The starting design was a 121-residue nanobody, modelled against the preprotein translocase subunit SecB from Pasteurella multocida. Nothing was measured at the bench: all structures and effects on binding are computed predictions.

Target sequence: MKFKIIDQAIISYSFQLSSFKNNDTNEEVTNEGKIIIGVSIPDELSKEENISLITDLELTSPECKLELKMAFHIEKGSIKLNYLKEKEKELLMSFFPYIITTAKNLLSFSNIPVSGMPYLPLDLTQI

Starting nanobody: QVQLQESGGGLVQAGGSLRLSCAASGRLDSYSIVGWYRQAPGKERELVATINSDGITLYADSVRGRFTIARDNAKNTVYLQMNSLNPEDTAVYYCNAIKFTGGTLTITFYWGQGTQVTVSS

Folding the sequences together gives this model.
């Protein structure tokens, strides 16, 4: 079953170019980046016709950190809370293109200077 | 700790060929997507070619038909065969690997240090 997304919005984001952290960087992986994406499923569903879900993305790389919180509205229909909890992965996969595209755009707007800015190598057509 | 080591770069005349290699530490078949990107001076890094775990390839329009990506899981190596090179192909070429892991959607990506390819006219 595929979830129907009605709309989405950015709740908040933060971008930090690497502060050139001074801890033991000689032993850190300088060639690695990581993206963690999660969805928060509420303890109960509202009586509204749409379900509101919150996602969090955290990108960490040697060059930057990006945090992104988004809201998604999906069509409720006959969806029950326990079904959402069972289908967390399917929810994330439905939201994934929107979250990643938003993150790429935010990284593009945040570059100073453009050369040397960390490149996010994830192309949605390869998922 | 994942390490990607590129080799095979160098100076070549226009119309020539080079084969880049990227040796991966650990098992290459554990990565979801592996490939090559390049960055010319003053330009943004751009995709050249990738191959996923199912063998599905993706090429930039500028290299389609001239470049071929392949992987050899037994040797933990990904290759980029570059034919009919022209000066516009001059760049640092970077190996890249992407892994999807975990119950929460977790994506880890790695870069090599790059290898210079210079195509003279």
């Amino acid at each position: 079953m595929k979830f129907k997304i009605i709309d989405q919005a950015i709740i908040s984001y933060s971008f930090q170019l690497s502060s050139f952290k001074n801890n033991d960087t000689n032993e850190e992986v300088t060639n690695e980046g990581k993206i963690i994406i999660g969805v928060s499923i509420p303890d109960e569903l509202s009586k509204e016709e749409n379900i509101s879900l919150i996602t969090d993305l955290e990108l960490t790389s040697p060059e930057c950190k990006l945090e992104l919180k988004m809201a998604f509205h999906i069509e409720k229909g006959s969806i029950k809370l326990n079904y959402l909890k069972e289908k967390e992965k399917e929810l994330l996969m439905s939201f994934f293109p929107y979250i990643i595209t938003t993150a790429k755009n935010l990284l593009s707007f945040s570059n100073i200077p453009v050369s040397g800015m960390p490149y996010l190598p994830l192309d949605l057509t390869q998922i | 700790q994942v390490q990607l080591q590129e080799s095979g770069g160098g100076l070549v005349q226009a119309g020539g060929s080079l084969r880049l290699s990227c040796a991966a530490s650990g098992r290459l078949d554990s990565y979801s997507i592996v490939g090559w990107y390049r960055q010319a001076p003053g330009k943004e890094r751009e995709l050249v070619a990738t191959i996923n775990s199912d063998g599905i390839t993706l090429y930039a329009d500028s290299v389609r038909g001239r470049f071929t990506i392949a992987r050899d899981n037994a040797k933990n190596t990904v290759y980029l065969q570059m034919n009919s090179l022209n000066p516009e192909d001059t760049a640092v070429y970077y190996c890249n690997a992407i892994k999807f892991t975990g119950g929460t959607l977790t994506i880890t990506f790695y870069w090599g240090q790059g290898t210079q390819v210079t195509v003279s006219s």

Residues are numbered sequentially along each chain, without an antibody numbering scheme. The binder's CDR3 lay alongside a target strand, with L105, I107 and F109 making backbone hydrogen bonds to target I37, I35 and G33. Framework W111 continued the pairing to target N31. Binder L105 and I107 also leaned on F96 of a target helix, while binder Y37 and W111 met the target loop bearing Y119 and P121. CDR1 and CDR2 reached Q126, near the target's C-terminus.

Each step changed the incumbent, the best design up to that point.

## Step 1: L105F

With L105F made in CDR3, predicted binding was comparable. Leucine had touched target I37 and F96. The larger ring kept these and the backbone bond, and also reached helical L92 and M93. The wider hydrophobic contact brought no evident benefit, and the starting design remained the incumbent.

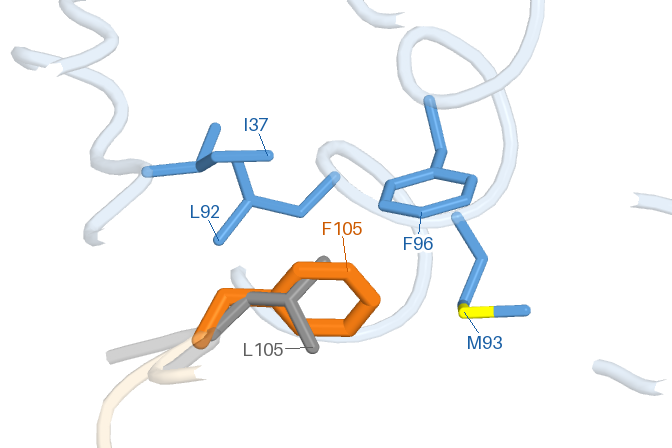
L105F beside target I37, L92, M93 and F96, with the old side chain gray, the new one orange and target residues blue. Only one of the repeated predictions is pictured each time, with dashes for its possible hydrogen bonds; the text follows the consensus of the predictions, so the two can differ.

## Step 2: D29S

Introducing D29S produced no shift in predicted binding. Neither aspartate nor serine at this CDR1 position made lasting contact with the target, which may explain why the charge was dispensable. The change was set aside.

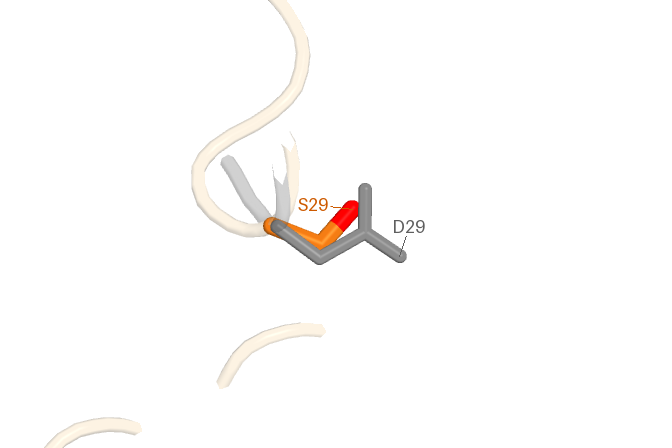
D29S, with no target residue near enough to draw.

## Step 3: S32N

With S32N, the binder's modelled hold on the target was essentially unchanged. This CDR1 position stayed clear of the target, so the larger amide found no steady partner. Serine was retained.

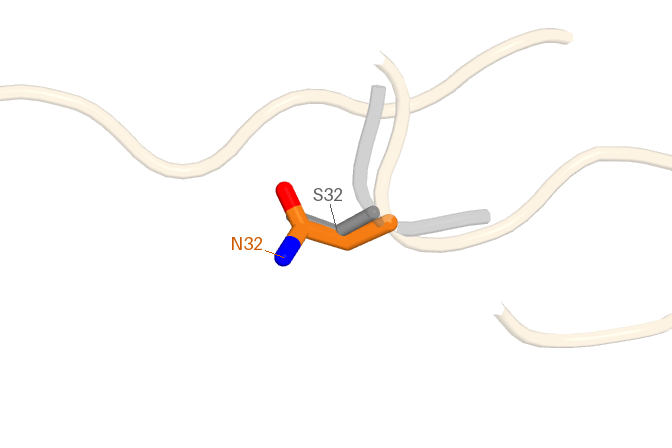
S32N, with no target residue within drawing range.

## Step 4: L105I

The model suggested that L105I left the binder binding about as tightly. Like phenylalanine, isoleucine kept the contacts with target I37 and F96 and added L92 and M93. The site seemed indifferent to the shape of the hydrophobic group, and the incumbent stood.

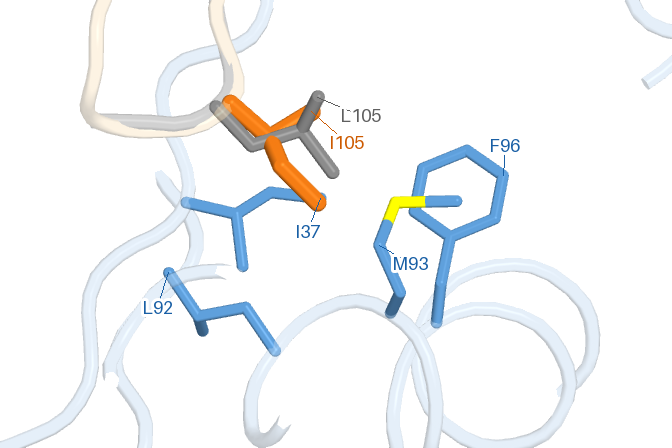
L105I among target I37, L92, M93 and F96.

## Step 5: G102R, L105F and F109W

Carrying G102R, L105F and F109W in CDR3, the binder was predicted to bind more readily. Arginine grazed target M93 and I127, where glycine had made no steady contact, and F105 spread across the helix from K89 to F96. Tryptophan at 109 kept the contacts with target G33, I35 and L59, gave up P121, and gained K34 and L120.

The broad indole plausibly suited the space between the target's strand and loop. L105F alone had been neutral, which pointed to the other changes or to the combination, but neither was isolated. All three entered the new incumbent.

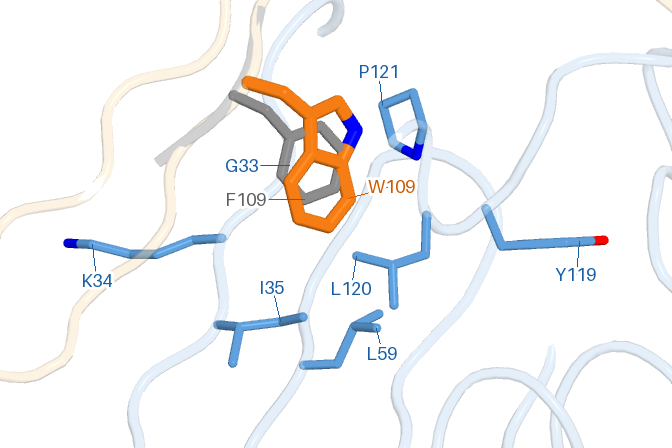
F109W with target G33, K34, I35, L59, Y119, L120 and P121.

## Step 6: I98M, W109L and Y110F

For I98M, W109L and Y110F together, predicted binding went down. Within CDR3, residue 98 moved from target P121 to I127, and residue 110 still touched target E32 without its hydroxyl. Leucine at 109 preserved the backbone bond to target G33 but lost the indole's packing against the strand, L59 and L120. That loss was a plausible cause, though the changes were not separated. The incumbent was kept.

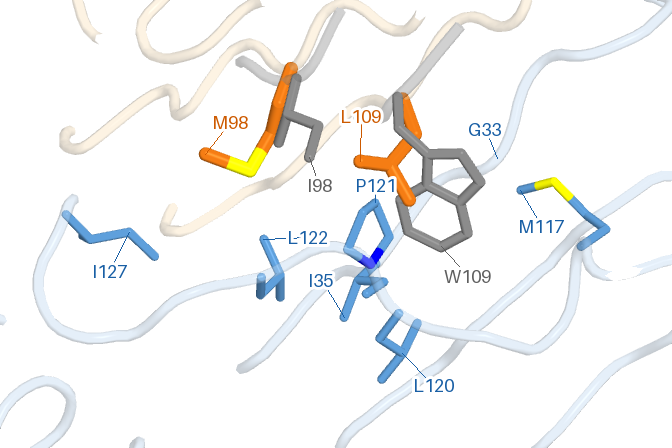
W109L and I98M near target G33, I35, M117, L120, P121, L122 and I127.

## Step 7: I107E

Once I107E was made, binding was expected to be far poorer. Isoleucine in this CDR3 position had rested against target I35 and F96. Glutamate kept the I35 contact and backbone bond but exchanged F96 for Y119, while binder F105 lost target K89, L92 and M93. A carboxylate is costly to bury among nonpolar groups, and it probably unsettled the neighbouring packing too. The change was discarded.

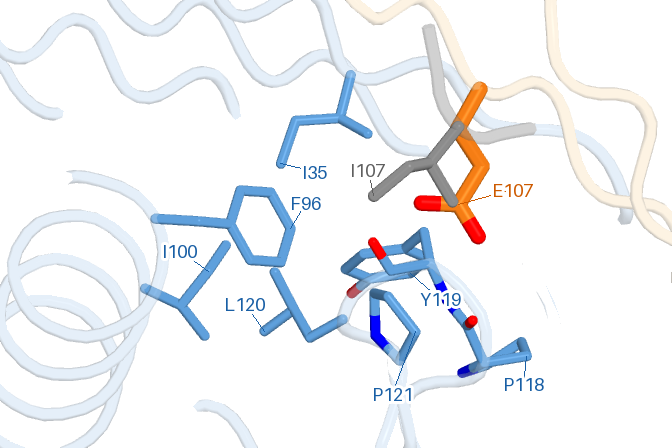
I107E amid target I35, F96, I100 and P118 through P121.

## Step 8: T106V

Introducing T106V gave much the same computed binding. Threonine, in the paired stretch of CDR3, had touched target K34, and valine touched both K34 and I36. Both are beta-branched and suit a strand, and the hydroxyl appeared to matter little. T106 stayed.

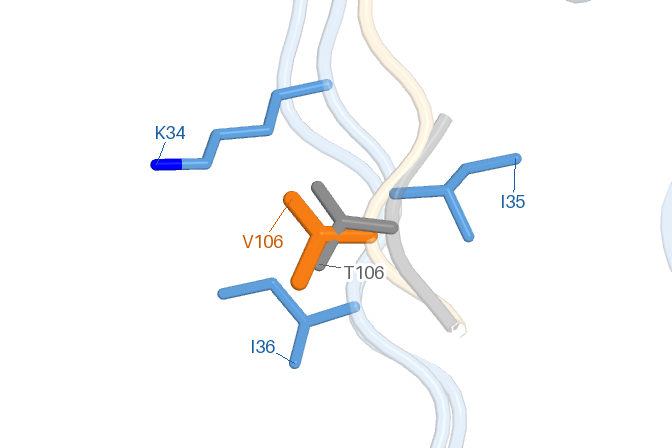
T106V opposite target K34, I35 and I36.

## Step 9: N52Q, F100Y and W109H

With N52Q, F100Y and W109H, the predicted hold loosened sharply, and the model could not place the binder reliably. In the incumbent, N52 of CDR2 had hydrogen-bonded to the backbone of target Q126, F100 had touched target I127, and W109 had spanned strand and loop. The smaller, more polar histidine may have filled the tryptophan's site poorly, but no single change could be blamed. None was kept.

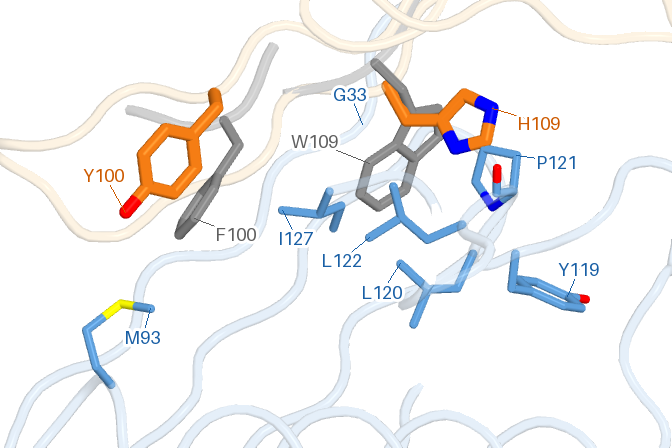
W109H and F100Y, laid onto the incumbent's pose, with target G33, M93, Y119 through L122, and I127.

## Step 10: N96G

N96G probably left binding just as tight, according to the model. This CDR3 asparagine had no steady target contact in the incumbent, and neither did glycine. Small rearrangements elsewhere, including binder F100 and F105 reaching target L124, gave no net advantage. N96 was retained.

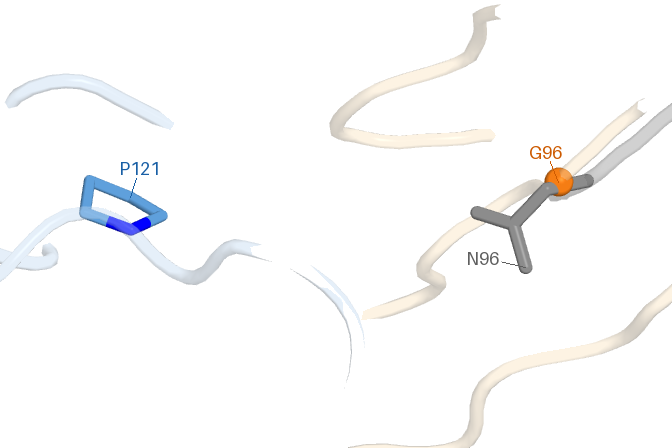
N96G near target P121.

## Step 11: I33T

Bearing I33T, the binder was predicted to bind as before. Isoleucine in CDR1 had leaned against target Q126, whereas threonine hydrogen-bonded to that residue's backbone. The polar contact seemingly made up for the lost packing and no more, so the incumbent stood.

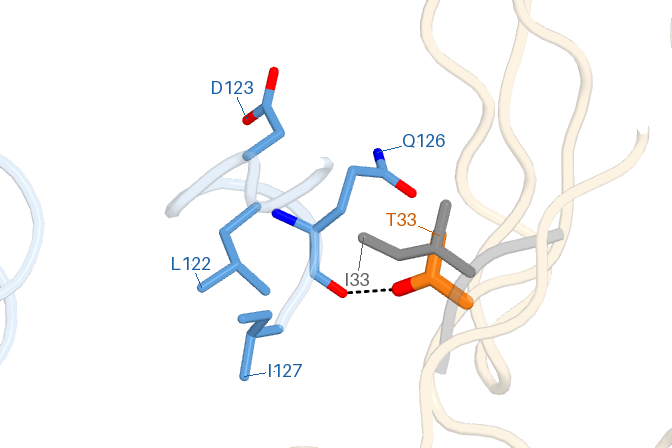
I33T beside target L122, D123, Q126 and I127.

## Step 12: F105G

After F105G, computed binding stayed put. Removing the ring erased its packing against target I37, K89, L92, M93 and F96, leaving only the backbone bond to I37. Together with steps 1 and 4, this suggested that the side chain at 105 contributed little, however well packed it looked. F105 nevertheless remained, since glycine offered no gain.

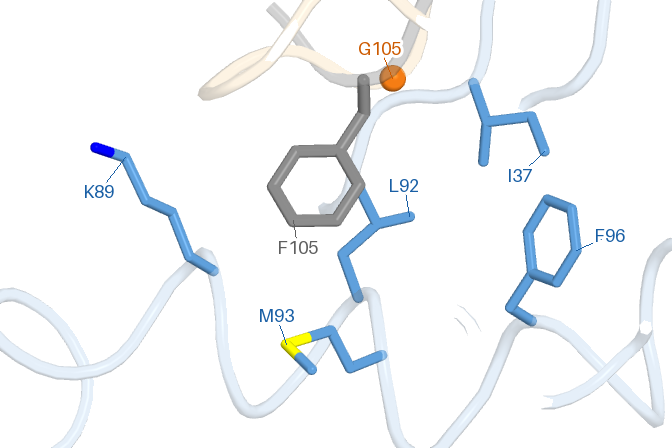
F105G facing target I37, K89, L92, M93 and F96.

## Step 13: T108D

When T108D was made, predicted binding was comparable. This CDR3 threonine had only brushed target E32, G33 and K34, while aspartate formed a salt bridge with K34. The cost of desolvating the charges, or the nearby negative charge of E32, may have offset the attraction. The change was not adopted.

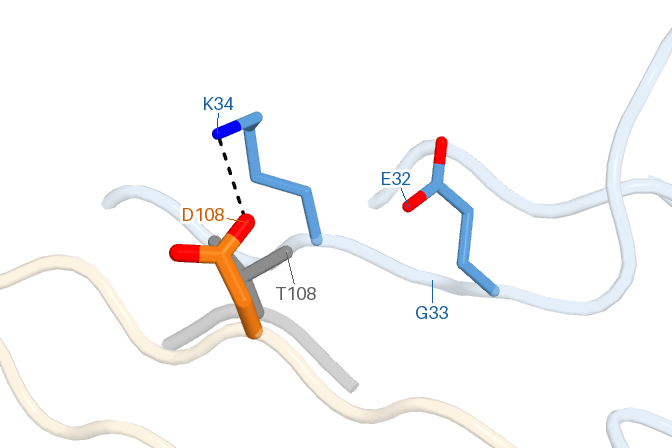
T108D across from target E32, G33 and K34.

## Step 14: G103A

Introducing G103A brought an improvement in predicted binding. Both glycine and alanine lay at the fringe of target K89, so contacts did not explain the result. Alanine permits fewer backbone conformations and may have steadied CDR3. This variant became the incumbent.

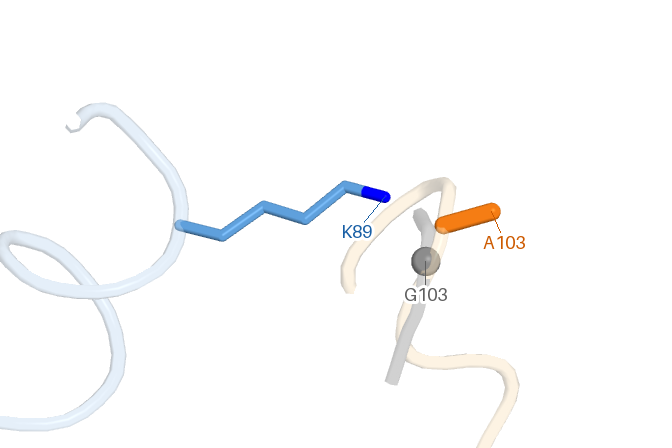
G103A near target K89.

## Step 15: N52T

With N52T, the modelled hold on the target tightened. Asparagine in CDR2 had packed against and hydrogen-bonded to target Q126, whereas threonine merely skimmed I127, and the binder shifted its pose. Binder I33 moved from target Q126 to P121, S32 reached target I127, and framework Y37 bonded to the backbone of target Y119. Framework R45 let go of target G116 and M117.

Releasing Q126 may have allowed a better overall fit, despite the lost hydrogen bonds. N52T was carried forward.

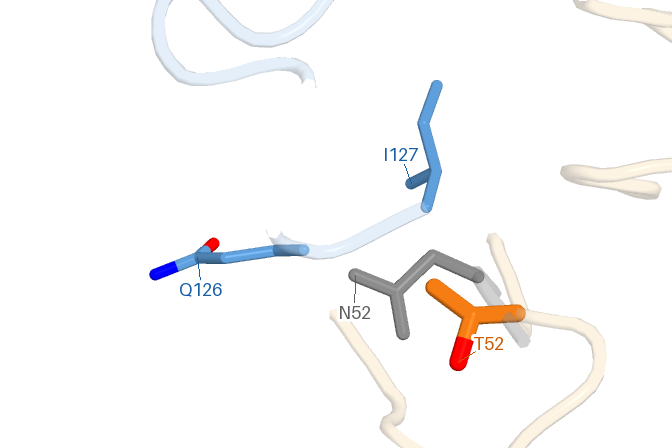
N52T beside target Q126 and I127.

## Step 16: S32I, F100M and T104I

By the model's estimate, S32I, F100M and T104I left the binder binding far less tightly. Residue 32 still touched target I127, and residue 104 stayed at the margin of target I36 and I37. The clearest difference was at 100, where phenylalanine had nestled among target M93, L124 and I127 and methionine only grazed L124. A flexible chain may have been a poor substitute for the ring, although this was not tested alone. The incumbent was kept.

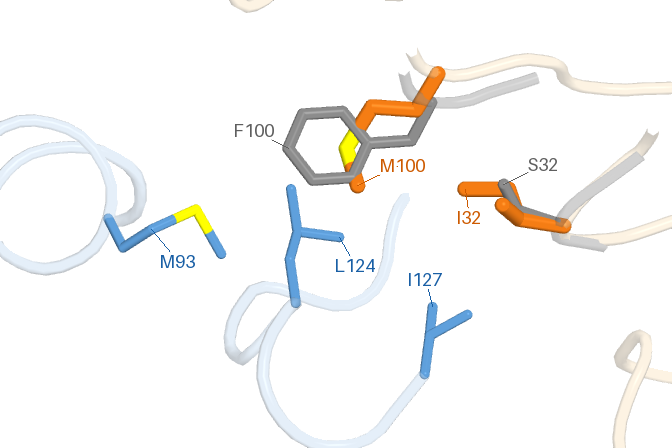
F100M and S32I with target M93, L124 and I127.

## Step 17: T108N

Given T108N, the binder was expected to bind much as before. The side chain's contact moved from target E32 to K34. As with aspartate, another small polar residue seemed to serve equally well, and threonine stayed.

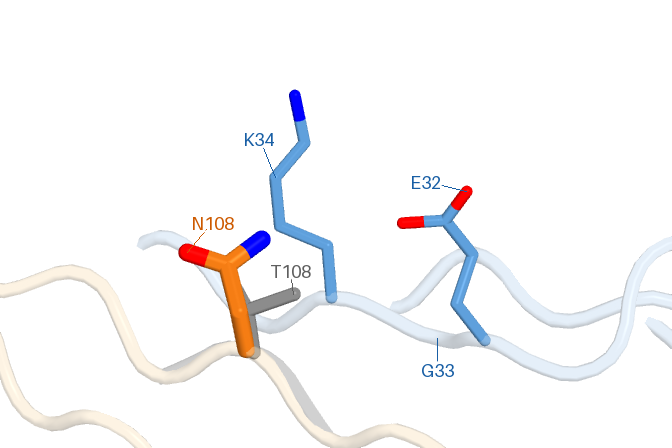
T108N alongside target E32, G33 and K34.

## Step 18: I107N

For I107N, predicted binding fell steeply, and no dependable docked arrangement emerged. Isoleucine had bonded to the backbone of target I35 while its side chain lay against F96 and L120. Asparagine is similar in size but polar. Since both this neutral amide and glutamate fared so badly, the site apparently required hydrophobic character. I107 was retained.

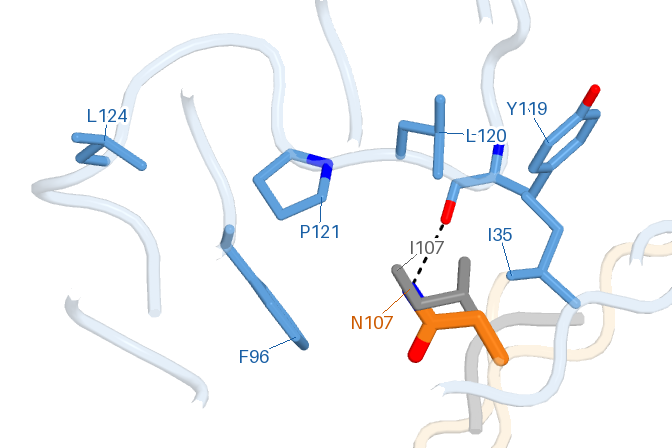
I107N with target I35, F96, Y119, L120, P121 and L124.

## The resulting design

The best design was that of step 15, carrying N52T, G102R, G103A, L105F and F109W. Its interface was modelled with confidence, and its predicted binding was far better than that of the start.

Final nanobody: QVQLQESGGGLVQAGGSLRLSCAASGRLDSYSIVGWYRQAPGKERELVATITSDGITLYADSVRGRFTIARDNAKNTVYLQMNSLNPEDTAVYYCNAIKFTRATFTITWYWGQGTQVTVSS

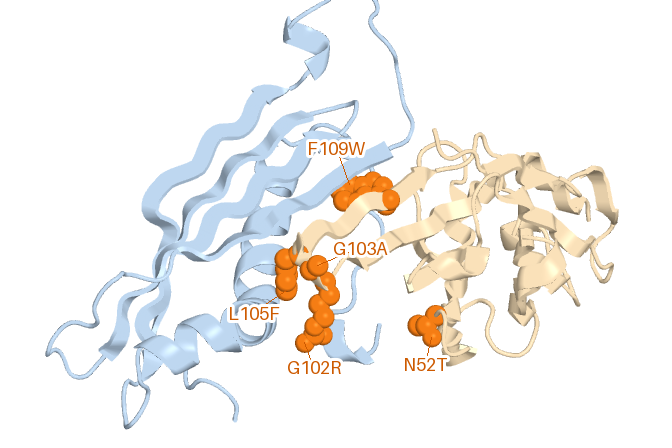
The final complex, with the target pale blue, the binder pale orange and side chains that differ from the start as orange spheres.

## What the target asks of a binder

The predictions favored a CDR3 that pairs with the target's backbone, through binder 105, 107, 109 and framework 111 opposite target I37, I35, G33 and N31. The clearest side-chain requirement was a hydrophobic residue at 107, against target F96 and L120. Tryptophan at 109, between the target strand and the G116 to P118 loop, and phenylalanine at 100, against target M93, L124 and I127, also appeared favored, though only from combined changes. Alanine at 103 and threonine at 52 each improved predicted binding on their own. Arginine at 102 accompanied a gain, but its share was unknown.

Binder positions 105, 106 and 108 tolerated the substitutions tried, and neither extra packing nor a salt bridge helped there. Above all, the predictions argued against polar or charged residues at 107 and, less certainly, against replacing the aromatic side chains at 100 and 109 with smaller or more polar ones.